# Side-chain substitutions in a minibinder against a GntR family regulator

The target is a GntR family transcriptional regulator from Jeotgalibaca, possibly just one domain of it. The binding site consists of exposed β-strands and their neighboring loops. All structures and outcomes here are computed, and none is measured.

Target sequence: MFFNLLDFNVRFPDEEEAVQLSISQEEPVYAIARLRILDDKPYSLEHTIIPIKLVPNITTEVLSQSLYDYMQHELGIIFGDNRQTVRAVKPNQEDQTHLDCRADDPVLEVVKVMFLEKGTPVEYSVVHHRYDMVEVSFVNVTRDAIIG

Starting binder: DDAEELFVSREREGNIIRITVTAESGHSITFTYEVEDDDEPPVKIRKDGNEVTIDFKPPRRKR

The two are predicted to dock like this:
């Protein structure tokens, strides 16, 4: 399983992103879009928003590998709670393009908020899953393996 | 009109906890979490018809 990097830029957050991350809209973020491939098929499309002040120096090399491993081992970040909210949604145009799905196909949306140990949100992600696929998430931050 | 009801299940096999969220369409996502033997389950699940929220808490660490 690996990621294709679709987009990586610096911008200001929109209102929802700022609320979820407990920052102002004047605090810049990394905005990252990645396509996850499993068994040569598109598996999920992930949009990730990270405050630059909390996770400096994200590069394309970091994004080609484990971002959480970079945060934990290079930056010494200690994770706290991980909140994930699941809904069934209709695919948008980006989903139809990258996940090879039709407008009437259902997708599962997972909204993830990762917190630091002290409760500060550090990552806000929206992930769209194409199929009735099993995604394995490992949330024990002292063990940073994701089983999938 | 477009909201599908979601169903959630939780199972434990040894040190592995699996939480599966399934839509009426048959689509599903499974979250897997490894726990230490003596840890209480570090997850809290809330369901509201067409929305499931899972709070994963970090395992306790001795300091």
């Amino acid at each position: 399983m690996f990621f294709n990097l679709l987009d990586f830029n610096v911008r200001f957050p929109d209102e929802e992103e700022a609320v979820q991350l407990s920052i102002s809209q004047e605090e810049p973020v990394y905005a990252i879009a990645r396509l996850r491939i499993l068994d040569d098929k598109p598996y999920s499309l992930e949009h990730t928003i990270i405050p630059i002040k909390l996770v400096p120096n994200i590069t394309t090399e970091v994004l080609s590998q484990s971002l959480y491993d970079y945060m934990q081992h290079e930056l010494g970040i200690i994770f706290g709670d991980n909140r994930q909210t699941v809904r069934a949604v209709k695919p948008n145009q980006e989903d139809q393009t990258h996940l090879d799905c039709r407008a009437d196909d259902p997708v599962l949306e997972v909204v993830k908020v990762m917190f630091l140990e002290k409760g500060t949100p550090v990552e806000y992600s929206v992930v769209h899953h194409r199929y009735d696929m099993v995604e394995v998430s490992f949330v024990n931050v002292t063990r940073d393996a994701i089983i999938g | 009109d477009d909201a599908e009801e979601l169903f959630v299940s939780r199972e434990r096999e040894g040190n592995i906890i699996r939480i599966t969220v399934t839509a009426e369409s048959g689509h599903s996502i499974t979250f897997t979490y490894e726990v230490e033997d003596d840890d209480e389950p570090p997850v809290k699940i809330r369901k509201d018809g067409n929305e499931v929220t899972i709070d994963f808490k970090p395992p306790r660490r001795k300091r």

Binder strand 5 forms backbone hydrogen bonds with target N82, Q84 and V86, and strand 3 does so with target S137. The binder has 63 residues, so higher numbers always belong to the target. Each mutant is built on the best design so far and compared with it.

## F31N

Binder F31, in strand 3, packs against target Q84, V86 and V110. What is the likely effect of F31N?

Prediction: Likely a large loss in binding. Asparagine hydrogen-bonds to Q84 but loses the packing, and the salt bridge from binder E34 to target R143 disappears. A small polar group probably cannot replace a ring covering two valines.

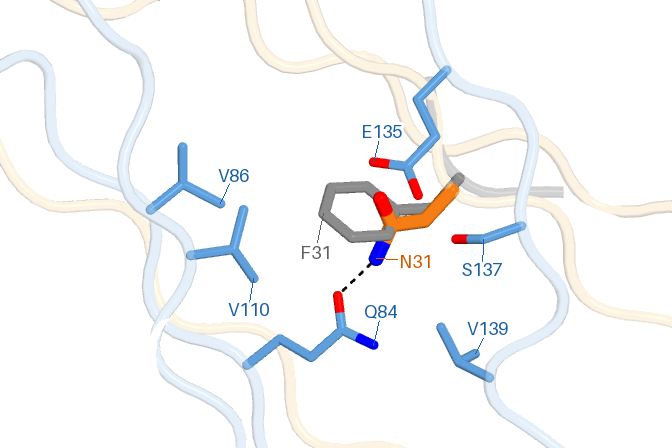
F31N near target Q84, V86 and V110, with the old side chain gray, the new one orange and target residues blue. Each close-up shows one of several predicted models, with close polar atoms joined by dashes; the text follows the consensus of the predictions, so the two can differ.

## H27A

Binder H27, in strand 3, rests on target P106, L108 and Y131. Is H27A bad news for binding?

Prediction: No, it's good news. Alanine keeps the same partners, although the E34 salt bridge to target R143 is lost. A methyl group may suit this hydrophobic patch better than a bulky, polar imidazole. H27A is carried forward.

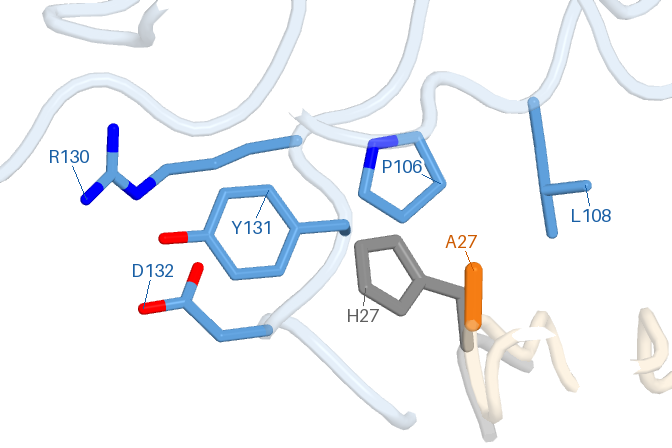
H27A beside target P106, L108 and Y131.

## A23G

Binder A23, in strand 2, only grazes target A88 and L108. Hypothetically, would A23G make binding worse or better?

Prediction: Much worse. The mutant has no reliable modelled placement on the target. Such faint contacts hardly explain this; glycine's flexibility may unsettle the strand.

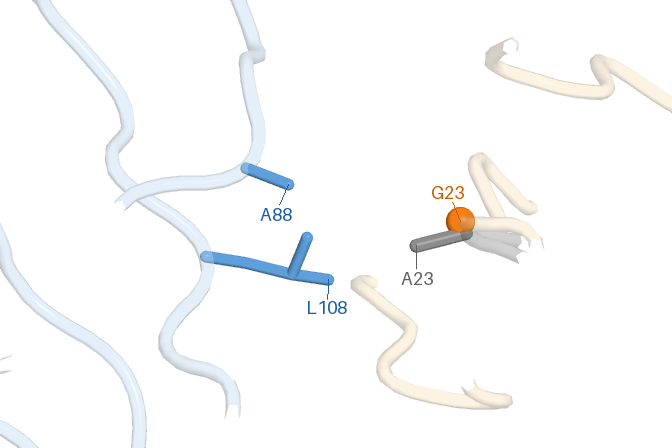
A23G overlaid on the earlier design's pose, near target A88 and L108.

## L6W

Binder L6, in strand 1, packs against target V86. In what direction, if any, would L6W move binding?

Prediction: Sharply downward. No convincing complex emerges. Tryptophan is hydrophobic too, but its rigid double ring is probably too large for this space.

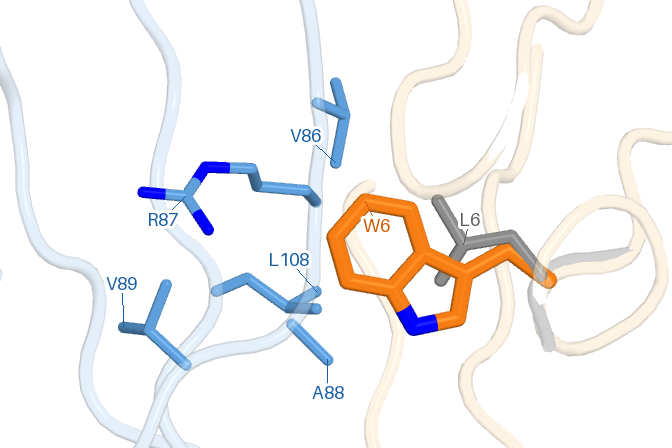
L6W overlaid on the earlier design's pose, near target V86, R87 and A88.

## S25F, F31L, Y33Q and F56H

Binder loop residue S25 touches target P106. In strand 3, F31 covers target Q84, V86 and V110, and Y33 touches N140. F56, in strand 5, pairs with N82 and packs on Q84. Is binding lower or higher after these substitutions?

Prediction: Far lower. How the mutant would dock is uncertain. Replacing three aromatic side chains may strip away too much packing, but no single substitution can be blamed.

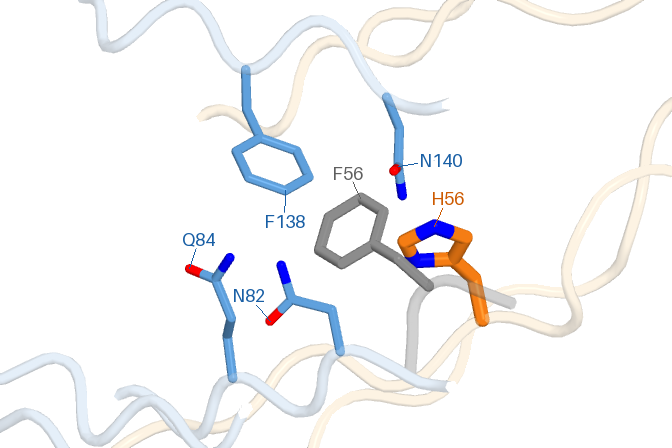
F56H overlaid on the earlier design's pose, near target N82, Q84 and N140.

## E36Q

Binder E36 lies in a loop, without lasting target contact. Would E36Q be a step backward?

Prediction: No, more like standing still. Glutamine stays unengaged too, so the charge here seems unimportant. Binder Y33 picks up packing on target V139, but the mutant is not kept.

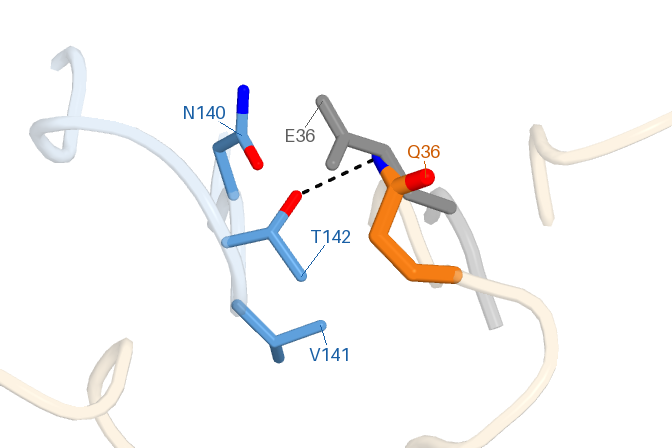
E36Q with target N140, V141 and T142.

## V21M, S28W, Y33Q and V52M

Binder V21, in strand 2, packs on target V86, and V52, in strand 5, pairs with its backbone. S28, in strand 3, brushes target L108, Y131, M133 and V134, while Y33 touches N140. What is the likely effect of these substitutions?

Prediction: Likely a large loss in binding. No dependable binding arrangement appears. Added bulk may crowd the interface, and losing two strand-favoring valines may loosen the sheet.

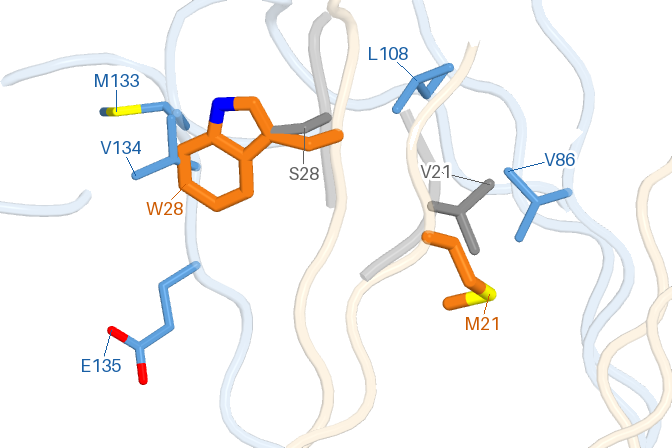
S28W and V21M overlaid on the earlier design's pose, near target V86, L108 and M133.

## I29L, Y33F, E34T and P58V

In binder strand 3, I29 packs on target L108 and H129, Y33 touches N140, and E34 has no stable partner. Loop residue P58 rests on target G80. Are these substitutions bad news for binding?

Prediction: Yes, very bad news. The mutant cannot be placed with confidence. Even leucine for isoleucine shifts a branch point and could spoil a close fit, though the cause is unresolved.

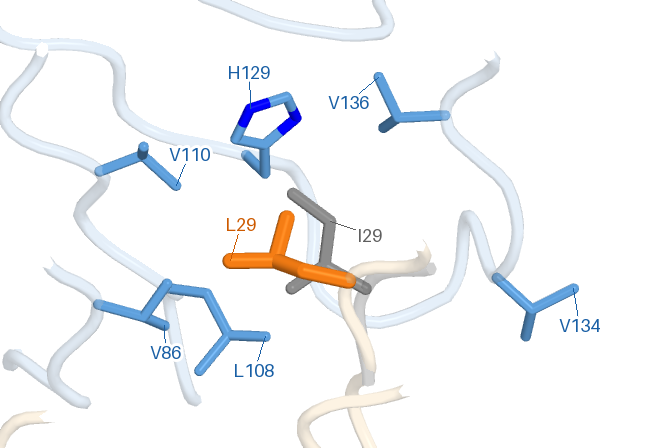
I29L overlaid on the earlier design's pose, near target L108, V110 and H129.

## I29Y, Y33R, V52N and F56I

Binder I29 touches target L108 and H129, and Y33 touches N140. V52 and F56 pair with target V86 and N82, respectively, and F56 also packs on Q84. Hypothetically, would these substitutions make binding worse or better?

Prediction: Much worse. The modelled binder finds no clear seat. Reshaping both pairing strands at once may disrupt their fit, but the individual effects cannot be separated.

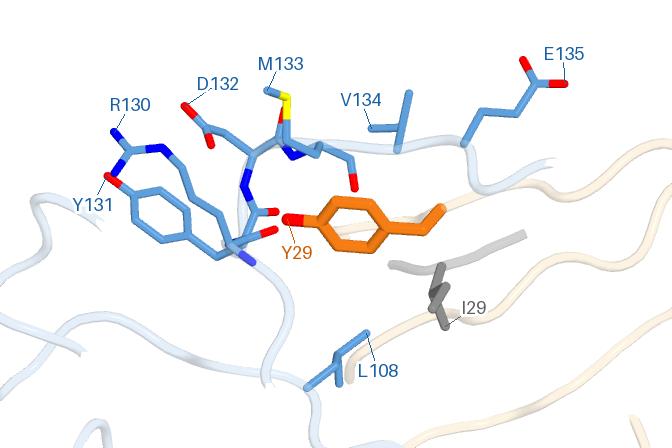
I29Y overlaid on the earlier design's pose, near target L108, Y131 and V134.

## I54Y

Binder I54, in strand 5, pairs with the backbone of target Q84. In what direction, if any, would I54Y move binding?

Prediction: Steeply downward. Tyrosine keeps the pairing and adds a hydrogen bond and packing with Q84, but binder F31 loses its contact with that residue. The new ring may displace a more valuable one.

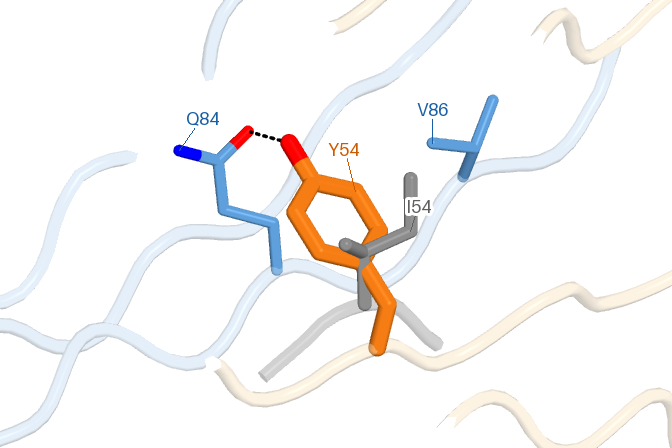
I54Y beside target Q84 and V86.

## P58A

Binder P58, just past strand 5, rests on target G80. Is binding lower or higher after P58A?

Prediction: Higher. Alanine still touches G80 and gains a backbone hydrogen bond to target D81, while binder R61 forms a salt bridge with target E117. Unlike proline, alanine has a backbone NH to donate, which plausibly extends the strand pairing. P58A is carried forward.

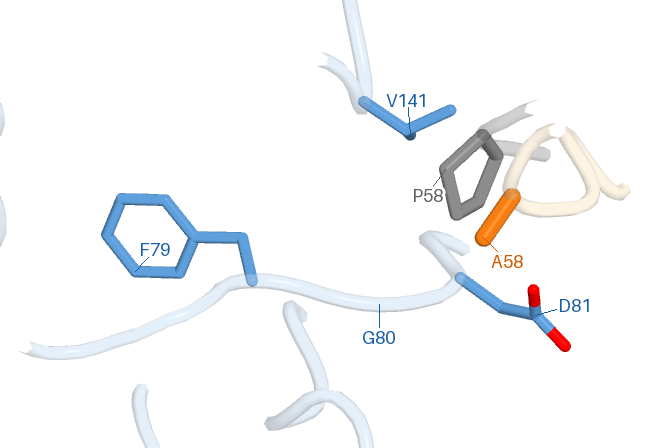
P58A beside target G80 and D81.

## T32E

Binder T32, in strand 3, packs on target S137. Would T32E be a step backward?

Prediction: No, binding stays about level. Glutamate packs on target F138, and its backbone bonds to S137 and V139. These gains may be offset by glutamate's weaker preference for strands. The best design so far is unchanged.

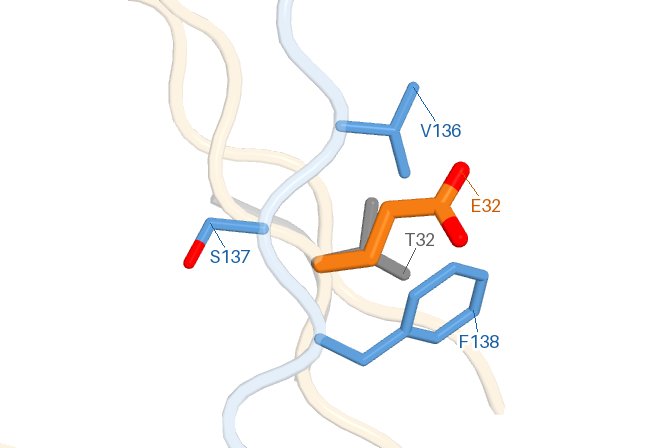
T32E beside target V136, S137 and F138.

## A3R, T32E, Y33R and K57F

Binder loop residue A3 skims target A88. T32 packs on target S137, and Y33 now on V141. K57, in strand 5, packs against target D81 and forms a salt bridge with it. What is the likely effect of these substitutions?

Prediction: Likely a gain in binding. R3 packs on target R87 despite their like charges. E32 touches V136 and F138 and pairs with S137 and V139, while R33 packs on V139 and bonds to its backbone. F57 touches D81 without the salt bridge, and binder D55 loses its packing on R83.

Binder T30 also gains backbone pairing with target E135, so a better-joined strand 3 may explain the gain. No substitution earns sole credit, and T32E alone makes little difference. All four are carried forward.

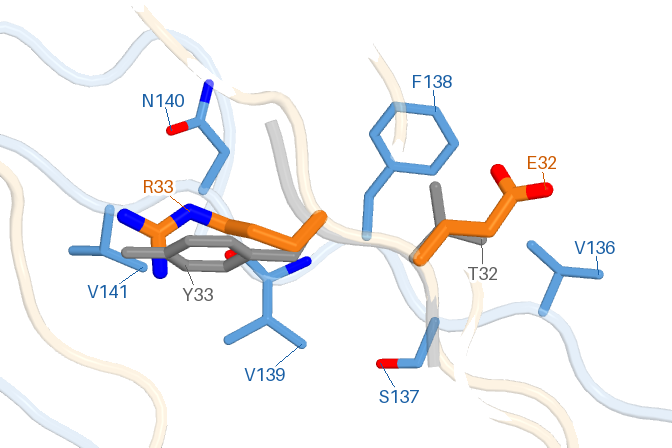
T32E and Y33R along target V136, S137, F138 and V139.

## E34L

Binder E34, in strand 3, now hydrogen-bonds to target N140. Is E34L bad news for binding?

Prediction: No, neither good nor bad. Leucine packs on target V139 and binder P59 on N140, but F56 loses V139 and E32 loses V136. The exchanges seem to cancel, and E34 stays.

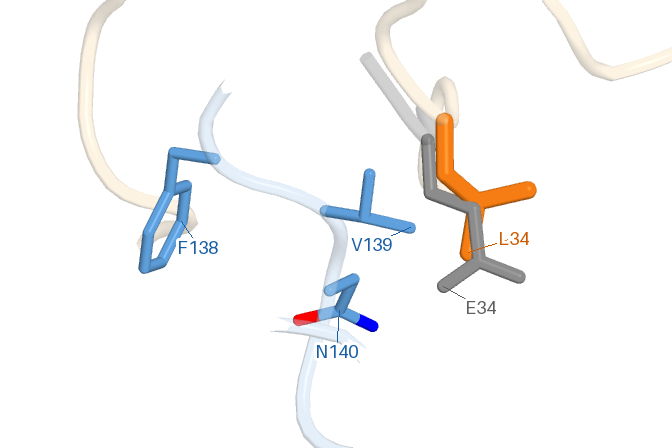
E34L near target V139 and N140.

## V21I, F31S, R33V and V52Y

Binder V21 packs on target V86, and V52 pairs with it. F31 covers Q84, V86 and V110, while R33 packs on and bonds to V139. Hypothetically, would these substitutions make binding worse or better?

Prediction: Much worse. I21 and Y52 keep their contacts, but S31 only brushes target Q84 and S137, V33 has no lasting partner, and binder A27 leaves P106. Given F31N, the missing ring is a likely contributor.

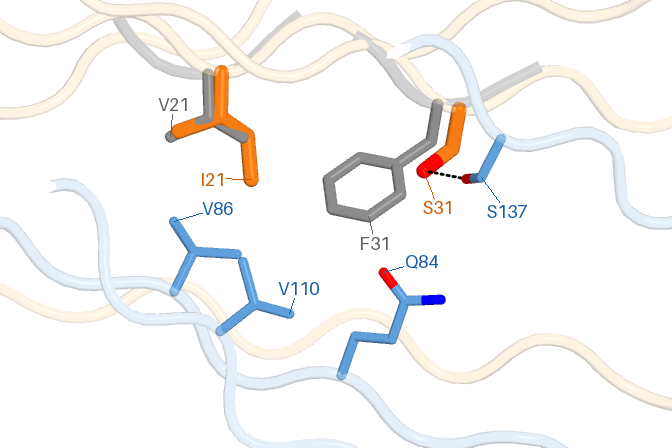
F31S and V21I near target Q84, V86 and V110.

## S28R

Binder S28, in strand 3, lightly touches target L108, Y131, M133 and V134. In what direction, if any, would S28R move binding?

Prediction: It stays essentially put. Arginine merely skims the first three, suggesting that it points mostly into solvent. Binder R46 no longer sits near the like-charged target R83, without evident benefit. S28 stays.

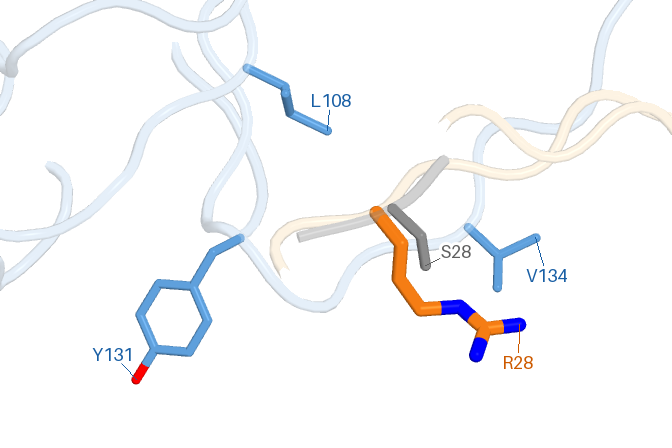
S28R near target L108, Y131 and V134.

## R61K

Binder R61, in the tail, no longer has a consistent target partner. Is binding lower or higher after R61K?

Prediction: Neither; essentially the same. Lysine keeps the charge and only grazes target R143, as might be expected of a mobile tail. R61 stays.

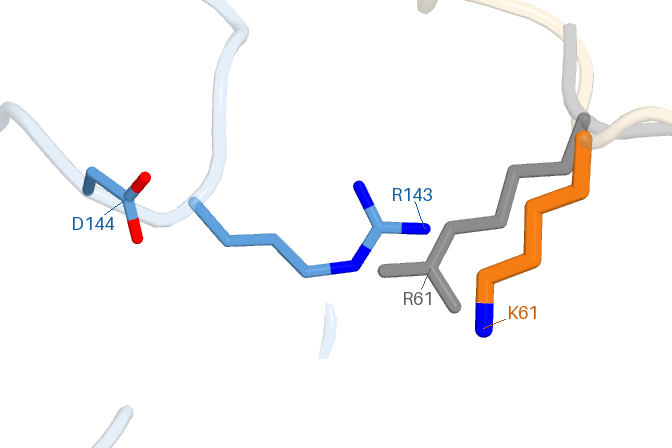
R61K near target R143 and D144.

## E32Q, E51Q, D55G and A58R

Binder E32 touches target V136 and F138 and pairs with S137 and V139. In strand 5, E51 packs on target T85 and R87, and D55 forms a salt bridge with R83. A58 touches G80 and bonds to D81. Would these substitutions be a step backward?

Prediction: Yes, binding worsens. R58 keeps alanine's contacts and adds a salt bridge to target E117 and a bond to the F79 backbone. Q51 keeps its packing. However, Q32 retains only S137, without the backbone pairing, G55 loses the R83 salt bridge, and binder F56 leaves V139. These losses probably outweigh the gains.

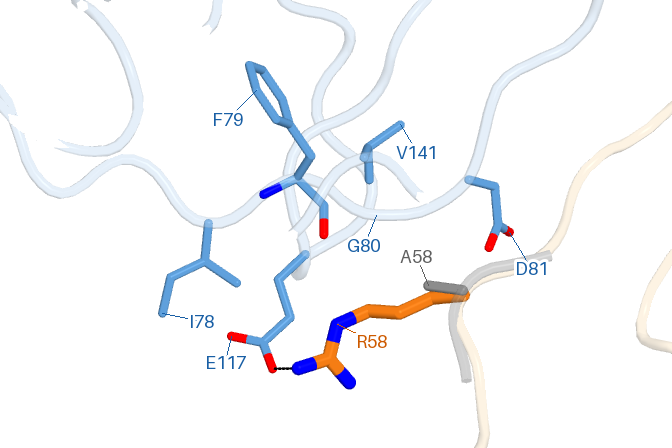
A58R near target F79, G80, D81 and E117.

## V21I, E51D, F57Y and R61K

Binder V21 packs on target V86, E51 on T85 and R87, and F57 on D81, while R61 is unengaged. What is the likely effect of these substitutions?

Prediction: Likely no real change. The similar replacements keep the same partners. Binder L6 gains target R87 and I29 gains V136, while strand 3 loses its pairing between T30 and target E135, along with E32's hold on V136 and S137. The shifts apparently balance, and the mutant is not kept.

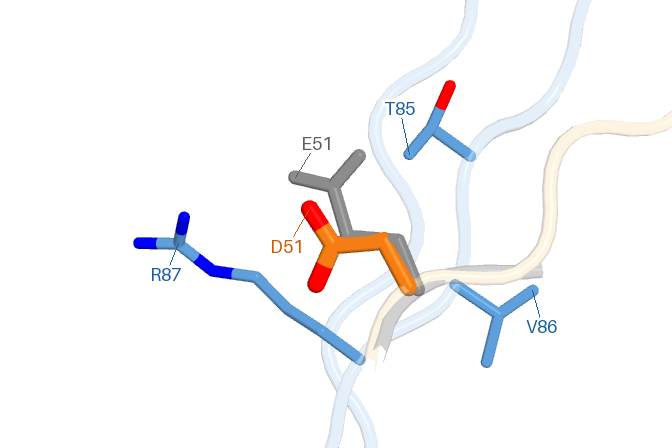
E51D beside target T85, V86 and R87.

## The final design

The best design overall carries A3R, H27A, T32E, Y33R, K57F and P58A. It is predicted to bind far better than the start, with a confidently modelled interface.

Final binder: DDREELFVSREREGNIIRITVTAESGASITFEREVEDDDEPPVKIRKDGNEVTIDFFAPRRKR

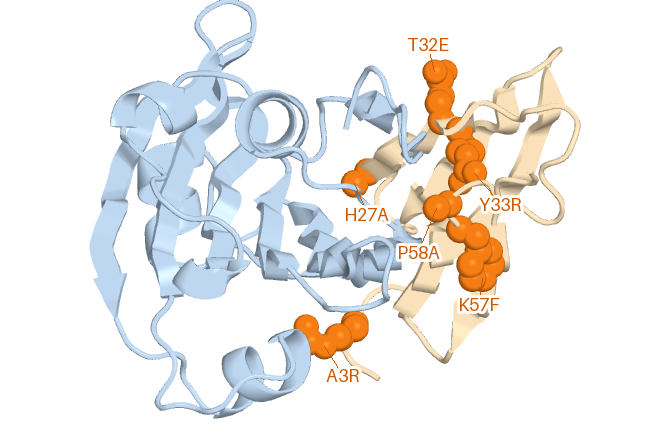
The whole final complex, with the target pale blue, the binder pale orange and side chains that differ from the start as orange spheres.

## What this target wants from a binder

The predictions favor backbone pairing along two edges: binder 52, 54, 56 and 58 with the target stretch from D81 to V86, and binder 30 and 32 with target E135, S137 and V139. At 58, alanine is preferred to proline, probably for its free NH.

Between these edges, they favor fitted hydrophobic side chains: phenylalanine at 31 over target Q84, V86 and V110, leucine at 6, isoleucine at 54, and alanine at 23 and 27. I29, V52, F56 and the D55 salt bridge to target R83 look worth keeping, though they are only changed in groups. Likewise, R3, E32, R33 and F57 are supported only as a set. Binder positions 28, 34, 36 and 61 tolerate the single substitutions tried.

The predictions argue against a small polar residue at 31, glycine at 23 and large rings at 6 or 54. A new hydrogen bond or salt bridge is not expected to help if it costs central packing or strand pairing.